# Designing a nanobody against a DUF3617 protein

The target is a DUF3617 domain-containing protein from Pseudomonadota.

Target sequence: MNKKLAALLALTLLGTAHAQSGLKAGLWENRTVRMMVDGKDMTAAMRDAAELRKQQIAKLPPAQRQQAEAALARQGGDPLSRRVCISAEMAARQQPMVPRPPRAECEPPKFKRDGQRTTFELSCTQEGGKLSGKGEIVTTADLITTRLETRSSDGAGQAHTLLAETQMKYLGSDCGGIKPLEAPAQPASAAAATSRSPRKPAPAK

Starting nanobody, numbered sequentially along the chain: DVQLQESGGGLVQAGGSLRLSCAASGSTSGIPLMGWWRQAPGKEREFVARINIFGSTDLADSVKGRFTISIDSAENTLALQMNRLKPEDTAVYYCFALSLFSYWGQGTQVTVSS

All structures here are predicted, and the binding outcomes are computed from them rather than measured.

## The end of CDR3

Problem: What does Tyr103Trp do in the binder's CDR3?

Solution: Predicted binding is reduced. Tyrosine rests against the target's Pro102, whereas tryptophan only grazes it. Polar links elsewhere, to the target's Glu127 and Gln158, also disappear, so the larger ring may fit poorly. The starting design remains the running best.

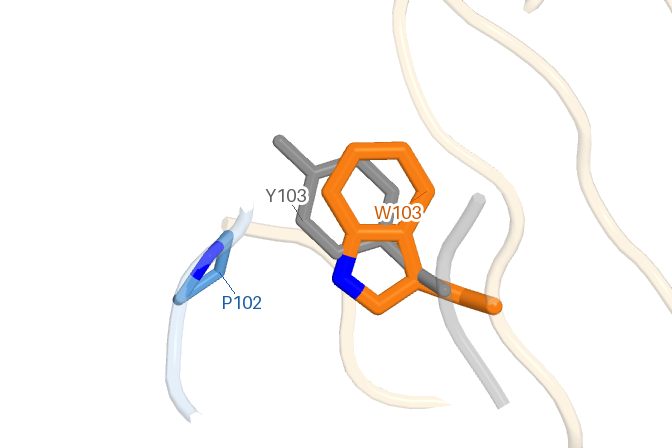
Tyr103Trp beside the target's Pro102, with the old side chain gray, the new one orange and target residues blue. In every panel, a dashed line is a polar contact in that particular model; some don't hold up in repeat predictions, and the text doesn't count them.

Problem: How does the neighboring mutation Ser102Glu fare?

Solution: The modelled interaction is about the same. Serine makes a backbone hydrogen bond with the target's Gln126, while glutamate bonds to both Gln126 and Ser152. Lost hydrogen bonds to the target's Gln158 and Glu127 may cancel that gain, and serine stays.

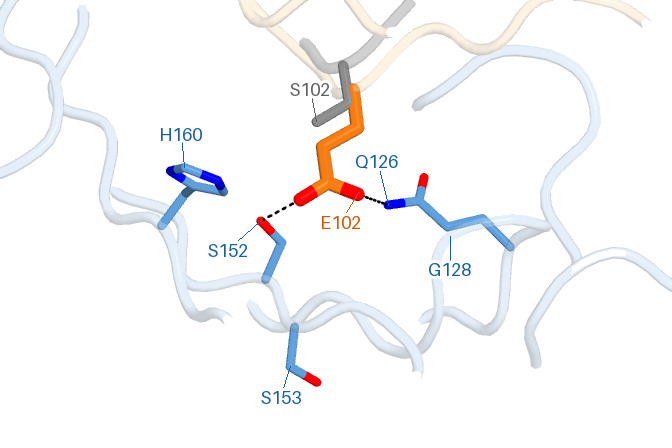
Ser102Glu among the target's Gln126, Ser152 and His160.

## CDR1 and CDR2

Problem: What follows from Asn52Asp in CDR2?

Solution: Predicted binding is improved. Asparagine has no steady partner, but the similarly sized, negatively charged aspartate forms a salt bridge with the target's loop residue Lys40. Charge pairing is the likely benefit, and this design becomes the running best.

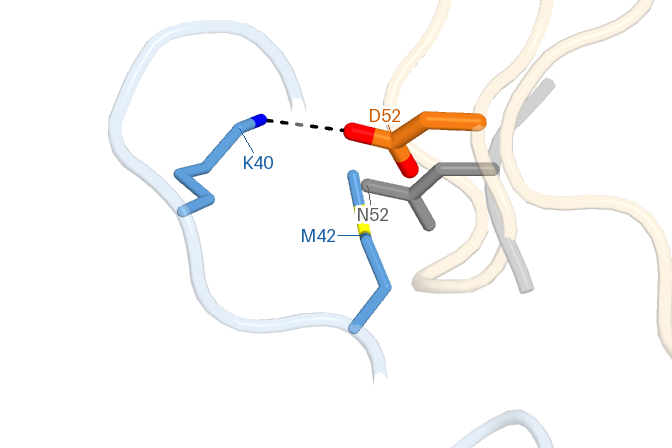
Asn52Asp with the target's Lys40 and Met42.

Problem: What happens with Leu33Ser in CDR1 plus Asp58Gly in CDR2?

Solution: The modelled interaction gets much weaker. Leucine's faint touch on the target's His160 vanishes, and position 58 has no steady contact either way. The binder shifts and loses its bridge to the target's Lys40. These mutations may undermine the loops' shape, though their effects cannot be separated. Neither is kept.

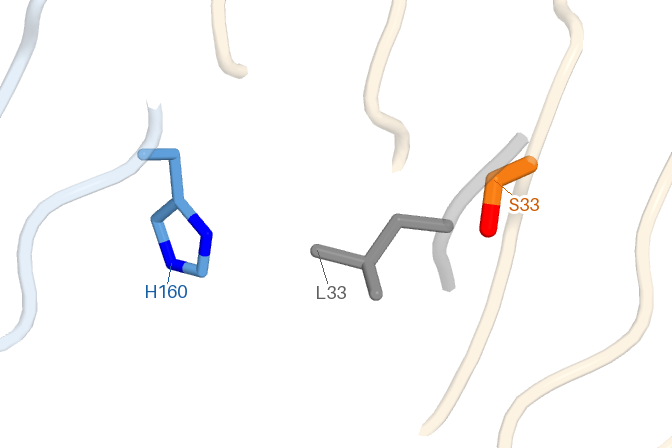
Leu33Ser near the target's His160.

Problem: How about Gly30His in CDR1 together with Asp52Gly?

Solution: Predicted binding is sharply reduced, and the binder cannot be placed with confidence. In the running best, Gly30 brushes the target's helical Met46 and Ala49, and Asp52 pairs with its Lys40. Crowding by histidine or loss of the charge could be responsible. Both mutations are dropped.

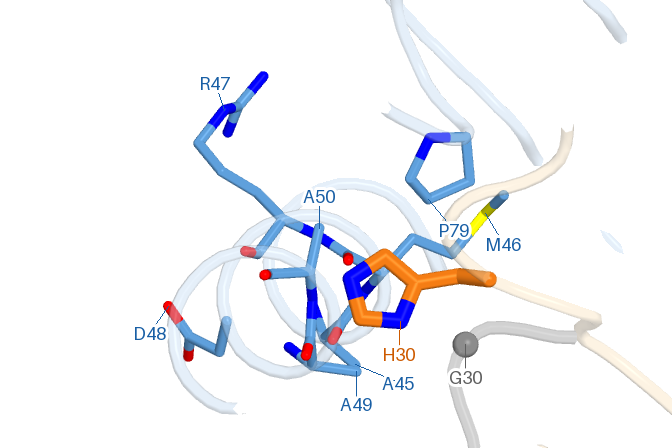
Gly30His, overlaid on the earlier pose, near the target's Met46, Ala49 and Ala50.

Problem: Where do Gly26Ala and Leu33Phe, both in CDR1, take the design?

Solution: Predicted binding is essentially unchanged. Phenylalanine lies against the target's His160 more fully than leucine does, but position 26 loses its backbone hydrogen bond to the target's Gln75. Gains and losses may balance, and the running best stands.

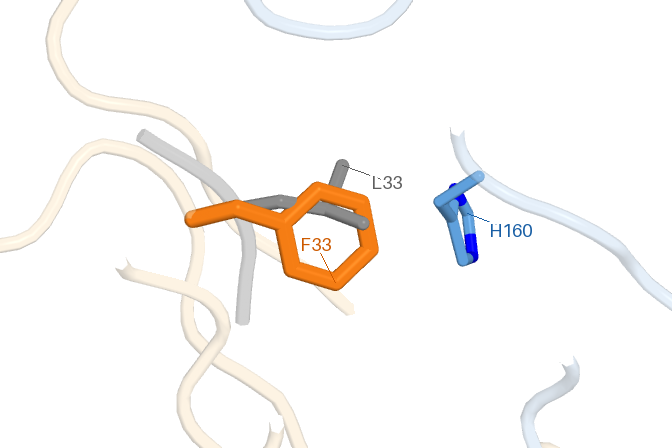
Leu33Phe with the target's His160.

Problem: What does Pro32Ile do in the same loop?

Solution: The modelled interaction gets far weaker. Proline nestles among the target's Val37, Met42 and Met46. Isoleucine misses Met42, the pose moves, and the bridge to the target's Lys40 breaks. Both side chains are nonpolar, which suggests that proline's compact ring and constrained backbone matter. Proline stays.

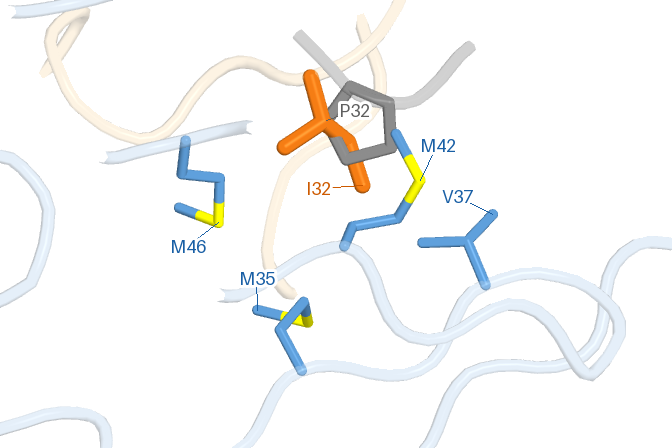
Pro32Ile among the target's Met35, Val37, Met42 and Met46.

## CDR3 and its CDR1 neighbors

Problem: What comes of Gly26Phe in CDR1 with Ser99Tyr in CDR3?

Solution: Predicted binding is reduced, so both are discarded. Serine only skims the target's Met35 and Leu162, whereas tyrosine reaches its Met46 and hydrogen-bonds to its Pro79 backbone. However, position 26 loses its bond to the target's Gln75, and the binder's Leu100 leaves the target's Leu148. Either mutation could be at fault.

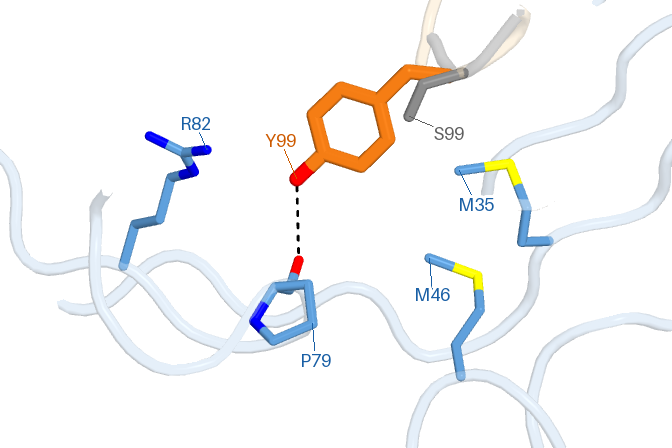
Ser99Tyr with the target's Met35, Met46, Pro79 and Arg82.

Problem: And Gly30Ala combined with Ser99Phe?

Solution: The modelled interaction gets weaker, and the running best holds. Alanine firms up glycine's light contact with the target's Met46, and phenylalanine meets its Met35 and Met46. Yet the binder's Leu100 again leaves the target's Leu148. A ring at 99 may displace that neighbor, though neither aromatic mutation is tested alone.

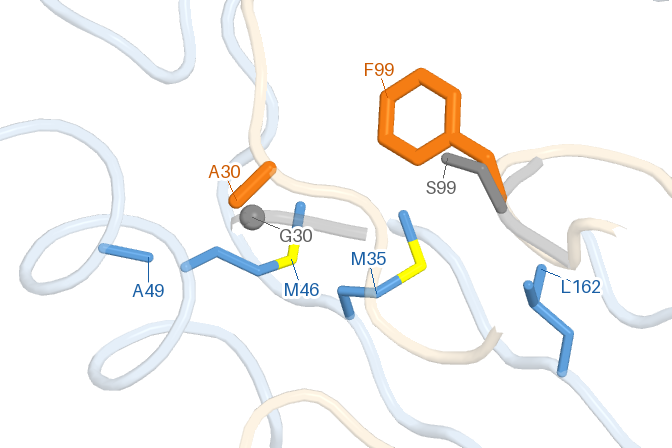
Ser99Phe and Gly30Ala near the target's Met35, Met46, Ala49 and Leu162.

Problem: What is the effect of Tyr103Leu in CDR3?

Solution: Predicted binding is reduced. Leucine sits on the target's Pro102 just as tyrosine does. The binder's Ser27 leaves the target's Arg53, but other contacts form, so the contacts offer no clear explanation. Tyrosine is retained.

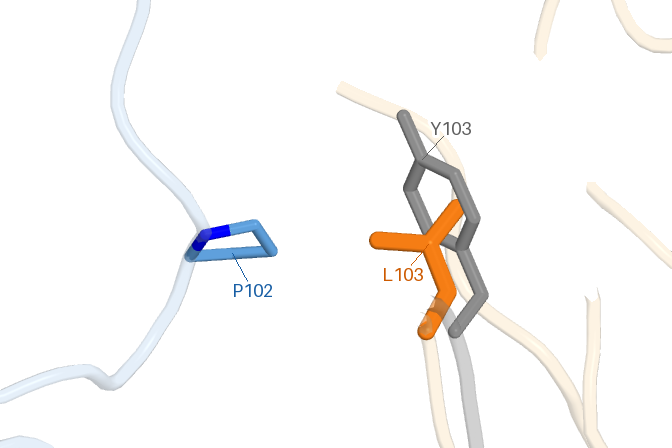
Tyr103Leu beside the target's Pro102.

## Polar positions in CDR2

Problem: How does the design respond to Arg50Tyr?

Solution: The modelled interaction gets much weaker, with no reliable pose emerging. In the running best, arginine forms a salt bridge with the target's Asp154 and a hydrogen bond with its Gln158. Tyrosine lacks the charge and flexibility that probably suit this polar patch, and arginine stays.

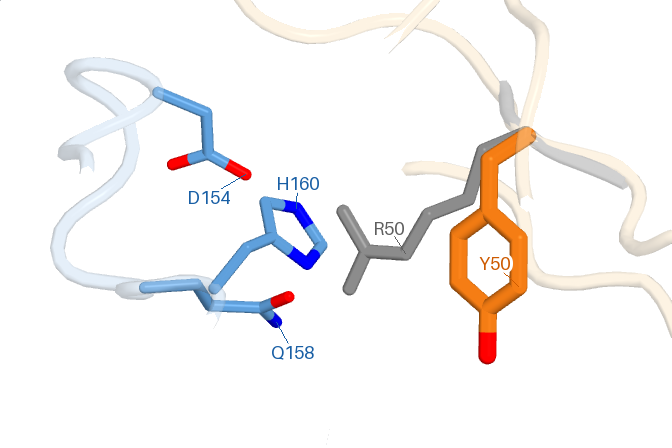
Arg50Tyr, overlaid on the earlier pose, near the target's Asp154, Gln158 and His160.

Problem: What does Ser56Asp bring to this loop?

Solution: Predicted binding is improved, giving a new running best. Serine makes no lasting contact, while aspartate joins the binder's Asp52 in pairing with the target's Lys40. The pose adjusts, bringing the binder's Leu33 onto the target's His160. The extra negative charge plausibly secures CDR2 against the lysine.

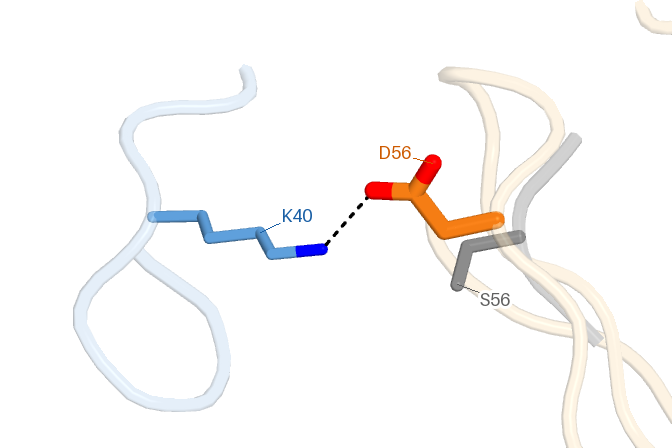
Ser56Asp with the target's Lys40.

## CDR3 and the proline-rich loop

Problem: What happens when the binder takes Phe101Gly?

Solution: The modelled interaction gets weaker. Phenylalanine covers the target's Pro99, Arg100, Pro101 and Leu131. Glycine manages only a glancing contact with the target's Pro102, and the pose shifts. Aromatic rings sit well against prolines, so lost packing is the likely cost. Phenylalanine remains.

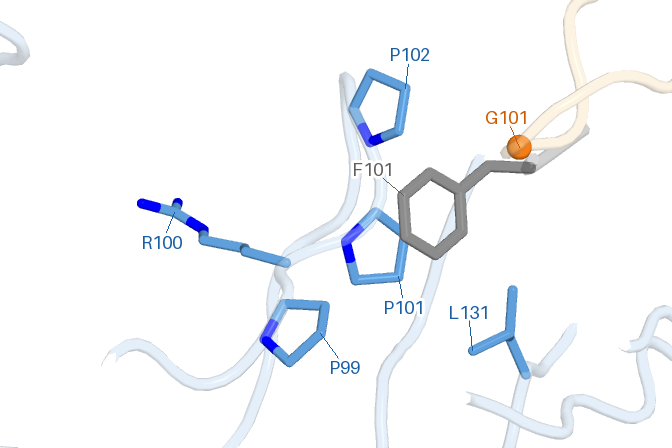
Phe101Gly beside the target's Pro99, Arg100, Pro101, Pro102 and Leu131.

Problem: How does Tyr103His compare with the running best?

Solution: Predicted binding holds about level. Histidine keeps tyrosine's contact with the target's Pro102, although the pose moves. Given the tryptophan and leucine results, a single flat ring may fit best here. The mutation is not carried forward.

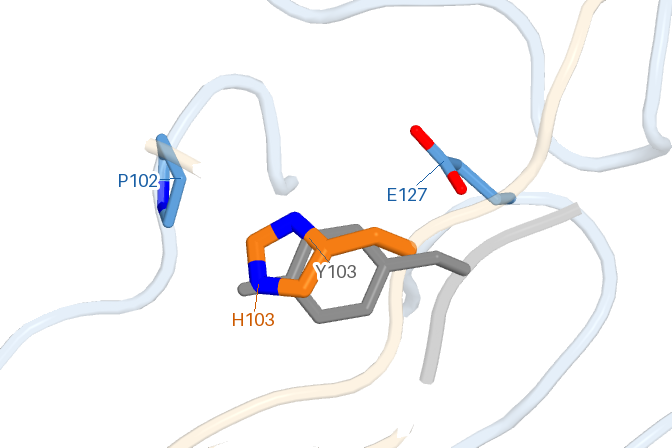
Tyr103His with the target's Pro102 and Glu127.

## The helix around the target's Met42 and Met46

Problem: What do Pro32Lys in CDR1 and Ile53Leu in CDR2 do together?

Solution: Predicted binding is greatly reduced, and both are rejected. Lysine gains the target's Met35 but loses Met42, while leucine keeps its Met46 but loses Ala45. The binder shifts, and its Leu98 leaves the target's His160. A charge among nonpolar residues is probably unfavorable, and the earlier round also argues for proline, but leucine's share is unknown.

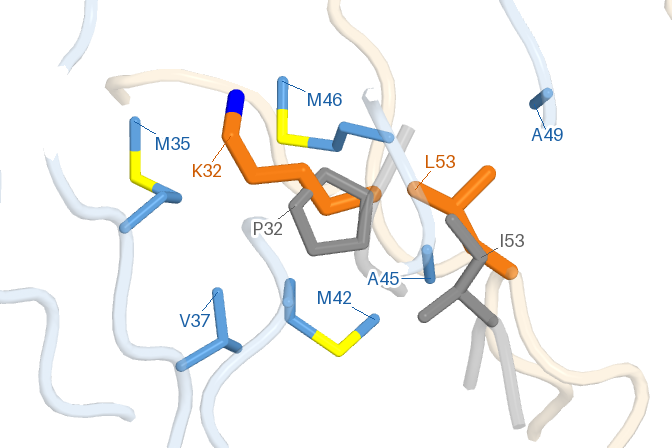
Pro32Lys and Ile53Leu near the target's Met35, Val37, Met42, Ala45 and Met46.

Problem: What about Gly30Pro in CDR1 with Phe54Leu in CDR2?

Solution: The modelled interaction gets stronger, and both mutations enter the running best. Where glycine barely reaches the helix, proline settles against the target's Met46, Ala49 and Ala50. Leucine keeps phenylalanine's contacts with the target's Lys40 and Met42 but gives up Ala45. In the shifted pose, the binder's Asp52 and Ile53 also meet Met42. A snugger fit may explain the gain, but neither mutation can take sole credit.

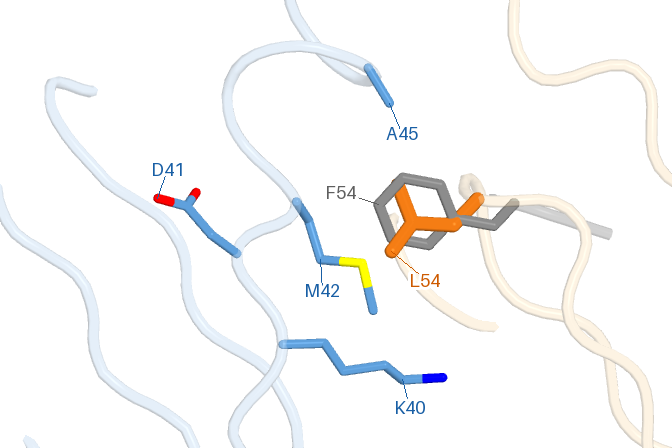
Phe54Leu with the target's Lys40, Asp41, Met42 and Ala45.

## What this target wants

The best design overall carries Gly30Pro, Asn52Asp, Phe54Leu and Ser56Asp. Its predicted binding is greatly improved over the start, and its interface is modelled with confidence.

Final nanobody: DVQLQESGGGLVQAGGSLRLSCAASGSTSPIPLMGWWRQAPGKEREFVARIDILGDTDLADSVKGRFTISIDSAENTLALQMNRLKPEDTAVYYCFALSLFSYWGQGTQVTVSS

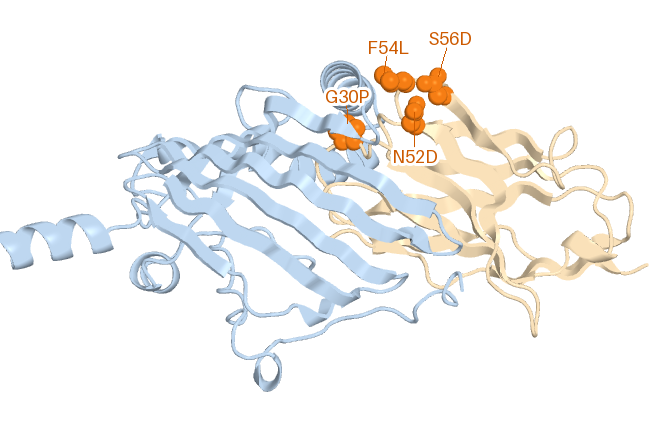
The final complex, with the target pale blue, the binder pale orange and side chains that differ from the start as orange spheres.

The predictions favor acidic side chains at binder positions 52 and 56, facing the target's Lys40, and each is supported by a single mutation. Beside them, the target's Val37 and the helix bearing Met42 and Met46 suit nonpolar partners: the binder's Pro32 and Ile53, plus Pro30 and Leu54, which are supported only as a pair.

Along the target's strands, the binder's Leu33 and Leu98 meet His160, and its Leu100 meets Leu148. Arginine is favored over tyrosine at binder position 50, although in the final pose it lies against the target's His160 without the earlier salt bridge. The target's proline-rich loop suits rings: phenylalanine at binder position 101, and tyrosine or histidine at 103.

The predictions argue against replacing the binder's Pro32 or Arg50, stripping the ring from 101, or putting tryptophan or leucine at 103. Aromatics at 99 and the pairs Leu33Ser with Asp58Gly and Gly30His with Asp52Gly also look unfavorable, though individual blame is uncertain. A new contact is worth judging by what the rest of the interface gives up to make it.